Client: One tyrosine on this target has several binder side chains gathered around it. The protein is a YlbF family regulator from Marvinbryantia, and the binder is a 73-residue minibinder.

Target: MQDTIDIYTKALIRVIQDSREYRAFCRAKNKVSGMPELKKQIDDYRTQVYRLQYEGDTETLYDRVQEFNTEHAQFRRDPLVNEYLNSELAVCRMLQKVAAGLADALDLDLDEVAQEIRS

Starting binder: DEKVIGEISYLQSGNKVLLSKVFKFEANGKKFELDSVFIYRVKSLEELIEIIRRAYRIYEVLYKRFLEEVEKQ

In silico complex, binder last:
Amino acid sequence: MQDTIDIYTKALIRVIQDSREYRAFCRAKNKVSGMPELKKQIDDYRTQVYRLQYEGDTETLYDRVQEFNTEHAQFRRDPLVNEYLNSELAVCRMLQKVAAGLADALDLDLDEVAQEIRS
Amino acid sequence: DEKVIGEISYLQSGNKVLLSKVFKFEANGKKFELDSVFIYRVKSLEELIEIIRRAYRIYEVLYKRFLEEVEKQ
Repeated sequence: MQDTIDIYTKALIRVIQDSREYRAFCRAKNKVSGMPELKKQIDDYRTQVYRLQYEGDTETLYDRVQEFNTEHAQFRRDPLVNEYLNSELAVCRMLQKVAAGLADALDLDLDEVAQEIRS
Repeated sequence: DEKVIGEISYLQSGNKVLLSKVFKFEANGKKFELDSVFIYRVKSLEELIEIIRRAYRIYEVLYKRFLEEVEKQ
């Protein structure tokens, strides 16, 4: 039983690695790996997105995000930057969709409890 | 005409938490976007809870401000 689950888990990992989403990220990553200045700019961009959310007053957050998006609009329109960041997000969302699909398929009898939890 | 996406998703593996946010708000010609993916290393259940609460707080603050901007017209 455990051995069978392990076999199918490895097969799922292979399918994910061969997926359209992961292959797109790998292609973008390979292109960027030969461009250390661009990689640094992408890493700096990601660091700034983090700092927007976790540093500073939340009352100014909306305005700071709008300013950041305006300032980085041209950077985000670069085809390779866009390819890299979008494919990275797509891979992460695919993994989370797989996890959700597994949870949904296991009829765990949680619906009555969920109605008592406000979301 | 009107579009509201507020997606917060996370996966935990041991002490690592992969968290993604996709916020897209559009109404009456106004537009707001914020996408992010981070990995957190958490030492306790309390840290995990705070990271998730923060993500939802950020959504609430941003969406409330977006609605206020739409009402200015």

Consultant: That is target Y62, surrounded by binder F32, L62, R65, F66 and E69. The binder's third strand also reaches target Y50, Q53 and Y54, while its first two strands meet the target helix running from L89 to Q96. Every structure and binding effect here is computed, with no experimental measurement behind it.

Client: Each round substitutes binder residues in the baseline, the best design so far. The first is G6V, at a first-strand glycine with no steady target contact. Which way, if any, does binding move?

Consultant: It is predicted to stay put. Valine finds no partner either, and binder K31 loses its backbone hydrogen bond to target Q66. The baseline stands.

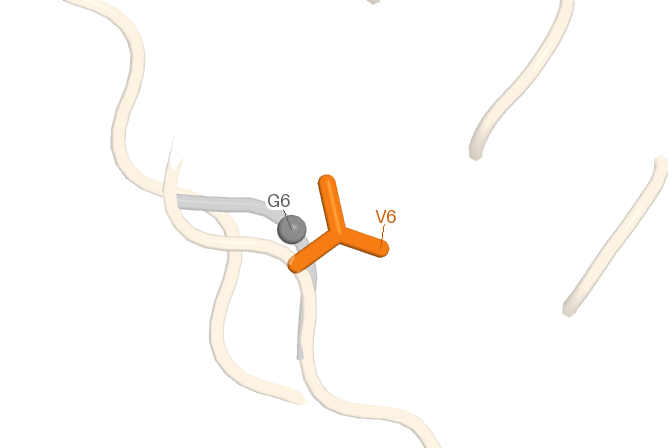
G6V, with no target residue near enough to draw; close-ups show old side chains in gray, new ones in orange and target residues in blue. In every panel, a dashed line is a polar contact in that particular model; the text goes by what most predictions agree on, which may be fewer bonds.

Client: Next are S9Y, F38S and I58Y. S9 has a backbone hydrogen bond to target Q96, F38 rests on target V49 and Y50, and I58 on target Q53 and L61. Is affinity better?

Consultant: No, predicted affinity is poorer. Y58 adds contacts with target Y54 and T58, but Y9 loses the backbone bond and S38 only grazes target Y50. Those losses may outweigh the gain, and the set is dropped.

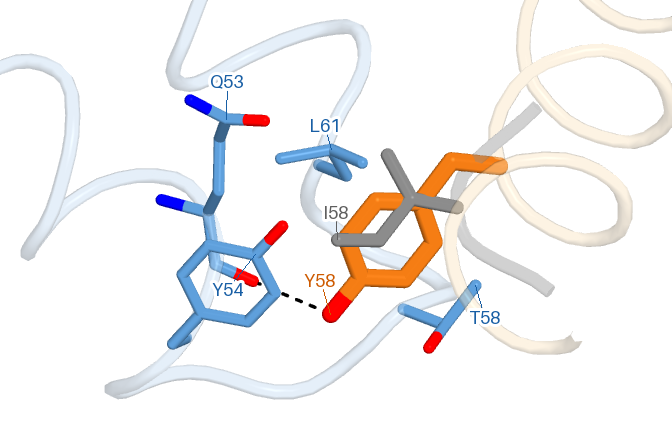
I58Y beside target Q53, Y54, T58 and L61.

Client: Does F38H alone, changing the ring that lies on target V49 and Y50, improve binding?

Consultant: No, it is roughly neutral in the prediction. Histidine keeps both contacts and bonds to the backbone of target R46, while binder R54 loses its bond to target Q53. One flat ring seems to stand in for another. F38 stays.

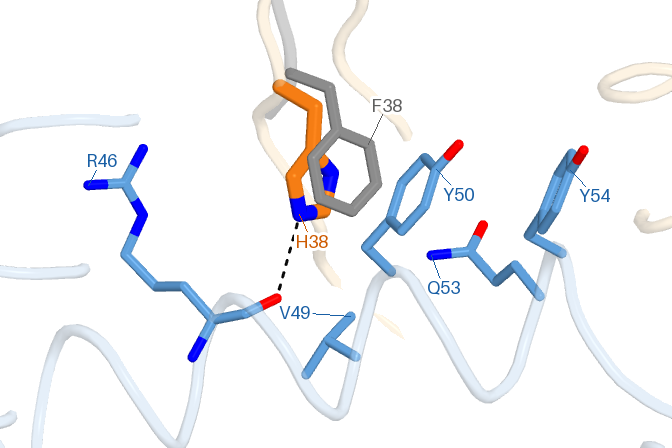
F38H with target R46, V49, Y50, Q53 and Y54.

Client: Take E7R, Y10F and L11K in the first strand. E7 forms a salt bridge with target R93, Y10 brushes target Q96, and L11 sits on target L95. Does the binder engage more strongly?

Consultant: No, far less strongly by prediction, with no reliable bound arrangement. Arginine facing arginine and a charge against leucine are both plausible causes, but neither is isolated. None is kept.

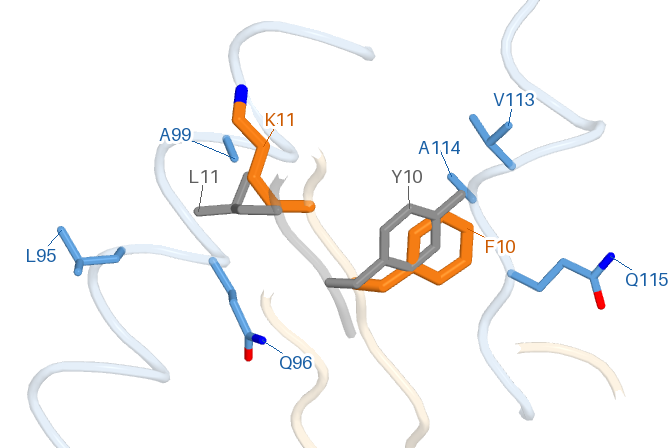
L11K and Y10F near target L95, Q96, A99 and V113.

Client: In the second strand, S20 hydrogen-bonds to target Q96. Does S20T weaken binding?

Consultant: No, it is predicted to strengthen it. Threonine makes only light contact with target L89, C92, R93 and Q96, so the contacts explain little. Its branched side chain suits a strand and may steady this one. T20 enters the baseline.

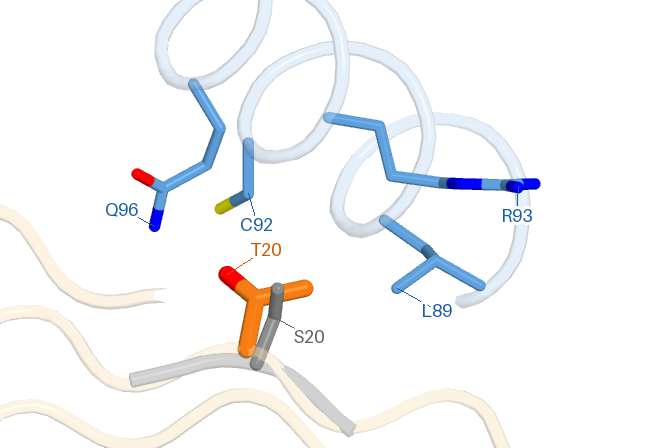
S20T facing target L89, C92, R93 and Q96.

Client: In the helix come L45K and I58Q. L45 has no steady partner, and I58 lies against target Q53 and L61. Which way does binding go?

Consultant: Upward, in the prediction. K45 forms a salt bridge with target E112. Q58 keeps the target L61 contact and bonds to the backbone of target Q53, as binder R54 lets go of it. Binder I49 and I52 also settle on target E116 and I117. Engaging that acidic end of the target probably helps, though the credit is shared. Both carry forward.

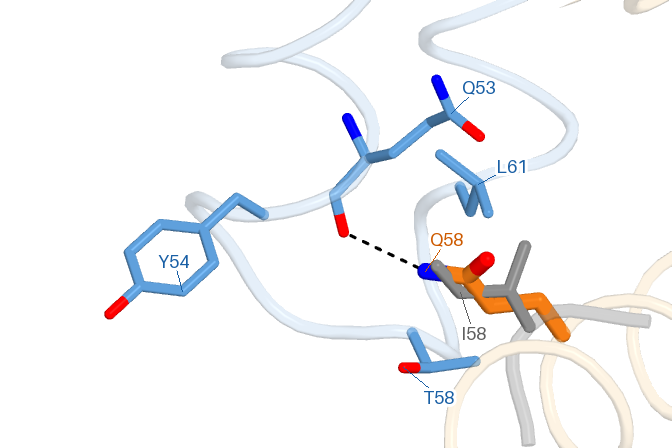
I58Q beside target Q53, Y54, T58 and L61.

Client: L34, in the third strand, touches target Q53 and V65. Does L34F give better affinity than the baseline?

Consultant: No, predicted affinity is about equal. The ring additionally reaches target V49, but binder K31 loses its bond to target Q66. There seems to be room for bulk without any reward, and L34 stays.

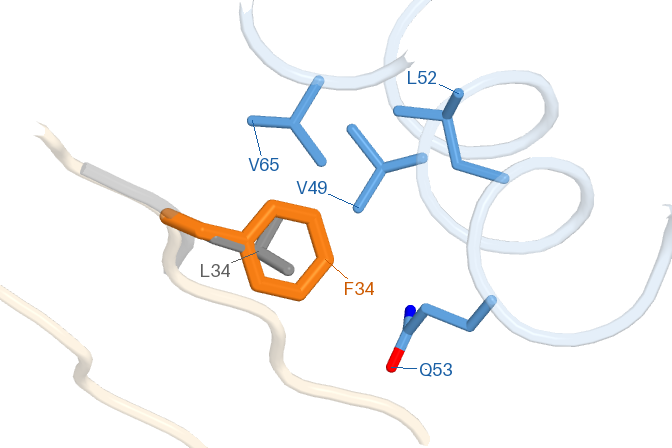
L34F among target V49, L52, Q53 and V65.

Client: Now E7K, L18D and L34A. E7 pairs with target R93, L18 touches target C92 and has a backbone bond to target Q96, and L34 meets target Q53 and V65. Does binding improve?

Consultant: No, predicted binding is much worse, and no trustworthy complex emerges. Reversing a paired charge while removing two leucines probably takes away too much at once. The baseline holds.

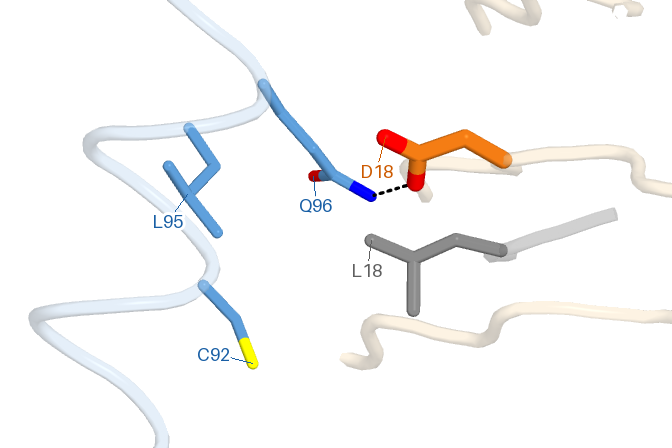
L18D near target C92, L95 and Q96.

Client: What about S9N, Y40F and R54H? S9 lies on target Q96 and bonds to it through the backbone, Y40 rests on target Y50, and R54 on target Y54. Is engagement stronger?

Consultant: Yes, it is predicted to be stronger. N9 keeps the backbone bond, and both F40 and H54 lie against target Y54. Binder T20 firms up on target L89 and R93, and binder F38 gains target Q53. Rings clustering around the tyrosine may help, though no substitution is isolated. All three join the baseline.

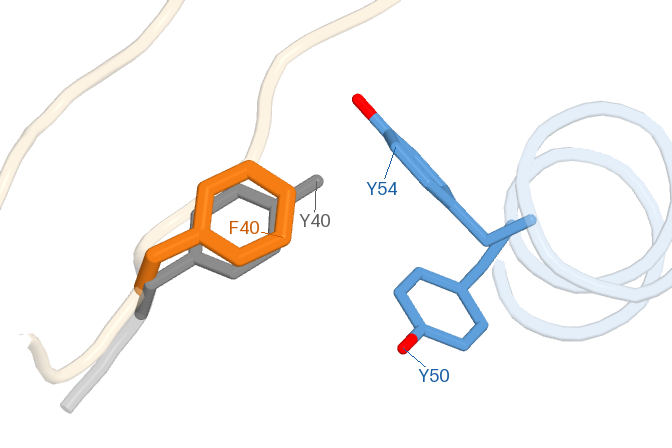
Y40F next to target Y50 and Y54.

Client: V37 touches target L89, and Y56 touches target I117. Do V37I and Y56K weaken binding?

Consultant: No, predicted binding looks unaffected. I37 extends to target E88 and C92, and K56 trades its packing for a hydrogen bond to target S119. Binder Y10 loses a bond to target D111. Gains and losses may cancel, and neither substitution is adopted.

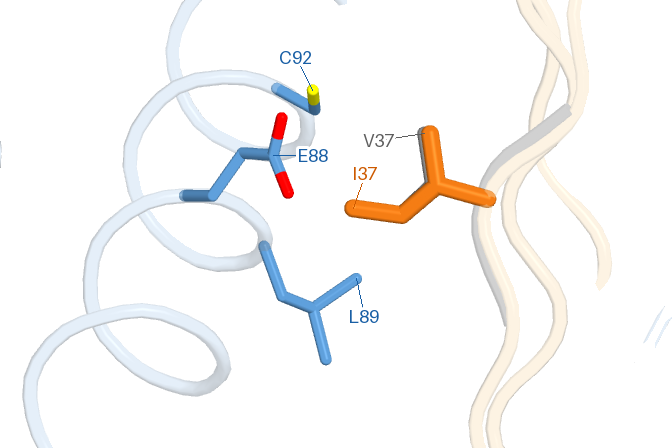
V37I against target E88, L89 and C92.

Client: Then Y10L, D35E and I49T. Y10 now bonds to target D111 and rests on target V113, D35 touches target L89, and I49 meets target V113 and E116. Where does binding move?

Consultant: Downward, by prediction. E35 keeps its contact, but L10 merely skims target Q96 and T49 has no steady partner. Uncovering the hydrophobic target V113 is a likely cost. The baseline is unchanged.

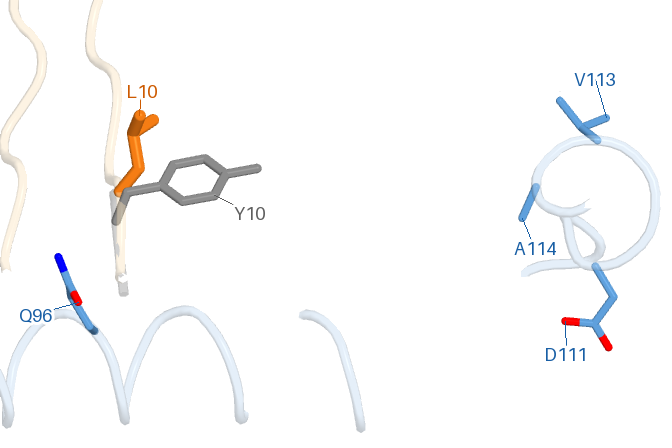
Y10L with target Q96, D111, V113 and A114.

Client: Suppose D35E and V37I come with F38N. D35 and V37 both touch target L89, while F38 spans target V49, Y50, Q53 and Y54. Is affinity better?

Consultant: No, computed affinity is about the same. E35 and N38 make only faint contacts, while I37 again adds target E88 and C92. That may offset the lost ring, or the ring may matter less than its reach suggests. Nothing carries forward.

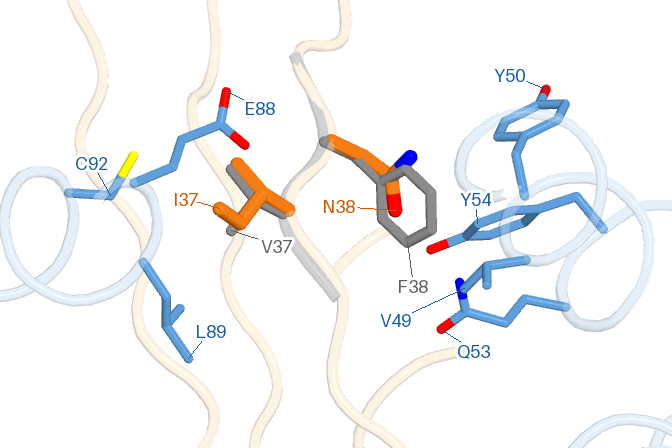
F38N and V37I with target V49, Y50, Q53, Y54, E88, L89 and C92.

Client: Neither Q12 in the first strand nor A55 in the helix has a steady partner. Do Q12K and A55P improve binding?

Consultant: No, they are predicted to make it worse. K12 pairs with target E112, but binder K45 loses that same salt bridge, and binder K21 loses its bond to target Y54. P55 just grazes that tyrosine, and proline, lacking a backbone NH, may distort the helix. Both are discarded.

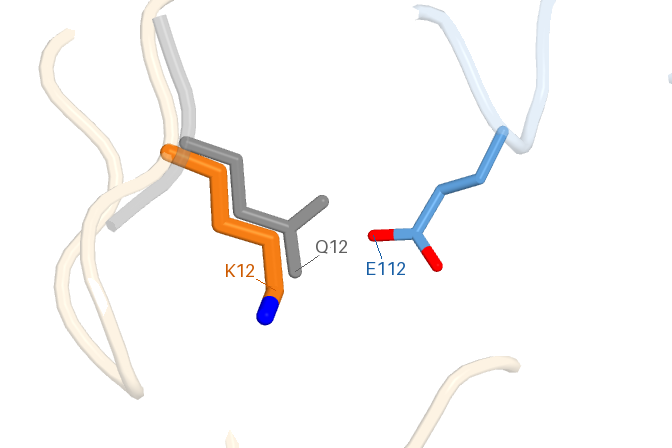
Q12K near target E112.

Client: T20 now fits against target L89, R93 and Q96, with a hydrogen bond to the last. Does T20S let the binder engage more strongly?

Consultant: No, less strongly in the prediction. Serine keeps the bond but loses the packing. Together with the earlier S20T result, this suggests that threonine's methyl group earns its place. T20 stays.

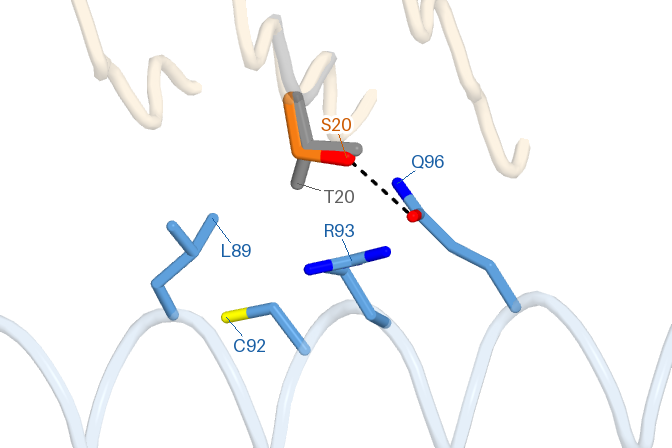
T20S facing target L89, C92, R93 and Q96.

Client: V61, in the helix, leans on target T58. Does V61A weaken binding?

Consultant: No, predicted binding is about the same. Alanine scarcely reaches the threonine, so that contact probably contributes little. The baseline keeps valine.

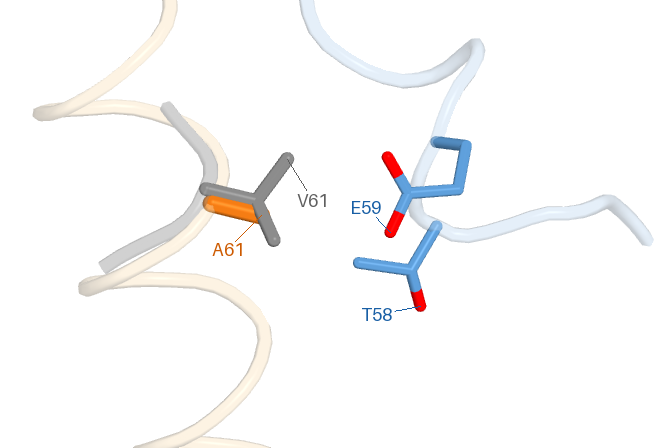
V61A beside target T58 and E59.

Client: Consider Y10F, L18F and K21F. Y10 holds target D111 and V113, L18 meets target C92 and Q96, and K21 hydrogen-bonds to target Q53 and Y54. Which way does binding move?

Consultant: The prediction is downward. All three rings make only glancing contact, and binder L11 and T20 lose packing too. Phenylalanine cannot replace the side-chain hydrogen bonds of tyrosine or lysine, which may be part of the reason. None is retained.

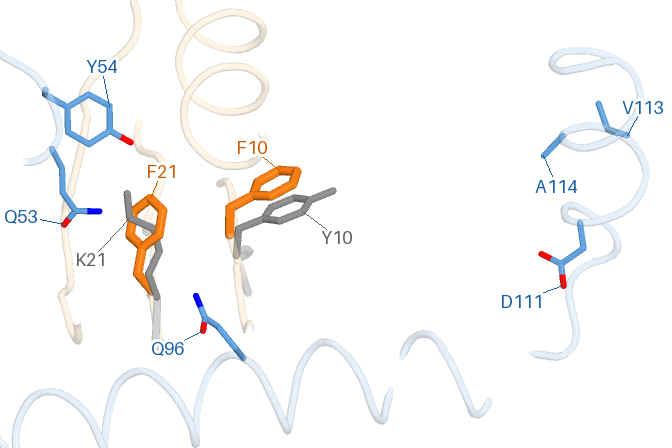
Y10F and K21F with target Q53, Y54, Q96, D111, V113 and A114.

Client: How about L18R, F32Y and F40L? L18 contacts target C92 and Q96, F32 lies on target Y62, V65 and Q66, and F40 on target Y54. Is affinity better?

Consultant: No, modelled affinity is poorer. Y32 gains a bond to the backbone of target Y62, but R18 and L40 hardly reach their partners, and binder T20 loses its packing. A looser second strand may be the main cost. The baseline stands.

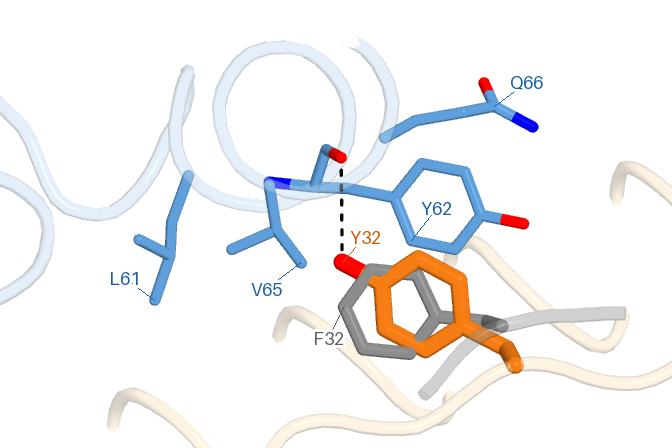
F32Y among target L61, Y62, V65 and Q66.

Client: Next come L11F, K31R and Q58N. L11 touches target L95 and A99, K31 has a backbone bond to target Q66, and Q58 bonds to target Q53 while touching target L61. Does binding improve?

Consultant: No, it is predicted to worsen. R31 keeps the backbone bond, but F11 loses target L95 and N58 loses its hydrogen bond. The ring may fit poorly, and asparagine may be too short. These are dropped.

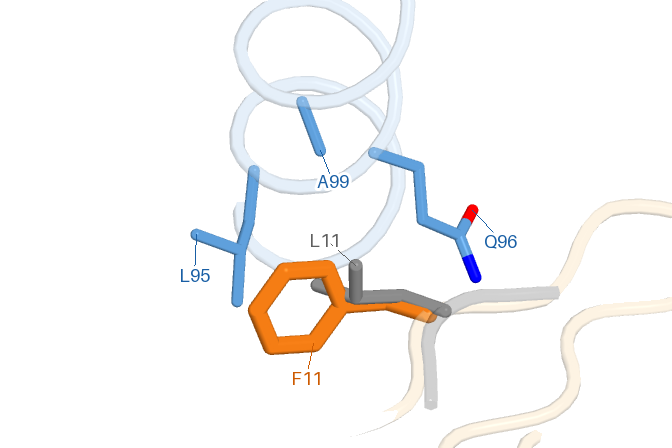
L11F near target L95, Q96 and A99.

Client: With L18 on target C92 and Q96, and V61 on target T58, do L18F and V61L make engagement stronger?

Consultant: No, it is predicted to be weaker. L61 adds target E59, but F18 loses target C92 despite keeping its backbone bond. Binder L11 also slips off target L95, as in the earlier round with L18F, hinting that the ring disturbs its neighbour. Neither is kept.

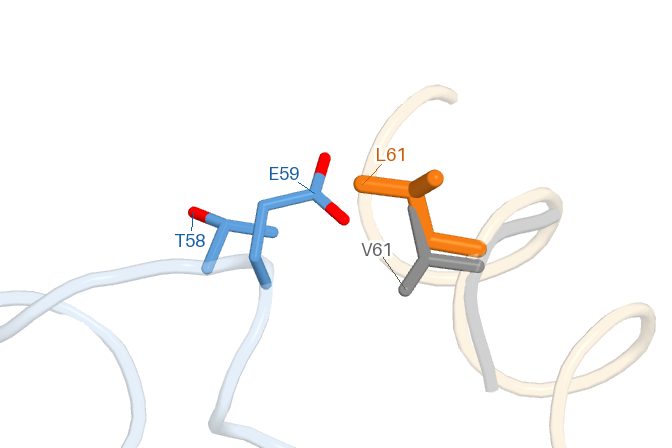
V61L beside target T58 and E59.

Client: Which design is best overall?

Consultant: The one carrying S9N, S20T, Y40F, L45K, R54H and I58Q. Its predicted binding is far better than the starting binder's, and its interface is modelled with confidence.

Final binder: DEKVIGEINYLQSGNKVLLTKVFKFEANGKKFELDSVFIFRVKSKEELIEIIRHAYRQYEVLYKRFLEEVEKQ

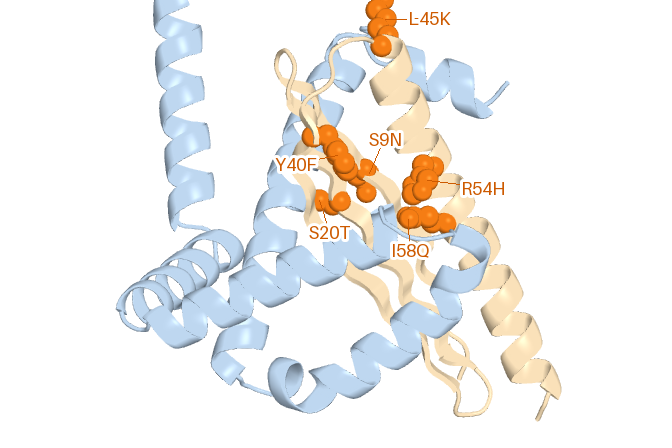
The whole final complex, with the target pale blue, the binder pale orange and side chains that differ from the start as orange spheres.

Client: So what does this target want from a binder?

Consultant: Along the target helix from L89 to Q96, the predictions favor threonine at binder position 20, the clearest single preference, with leucines at 11 and 18 and an acid at 7 facing target R93. Around target Q53 and Y54, they favor hydrogen-bonding K21 and Q58 alongside the rings of F40 and H54. The target's acidic end suits binder K45 and R53, with Y10 and I49 covering target V113. Binder F32, L62, R65, F66 and E69 still surround target Y62, though that cluster is little tested.

Binder positions 34, 38 and 61 each tolerate some change. The predictions argue against serine at 20 and, on evidence from combined substitutions only, against positive charge at 7, charges or rings at 11 and 18, loss of the tyrosine at 10, and proline within the helix.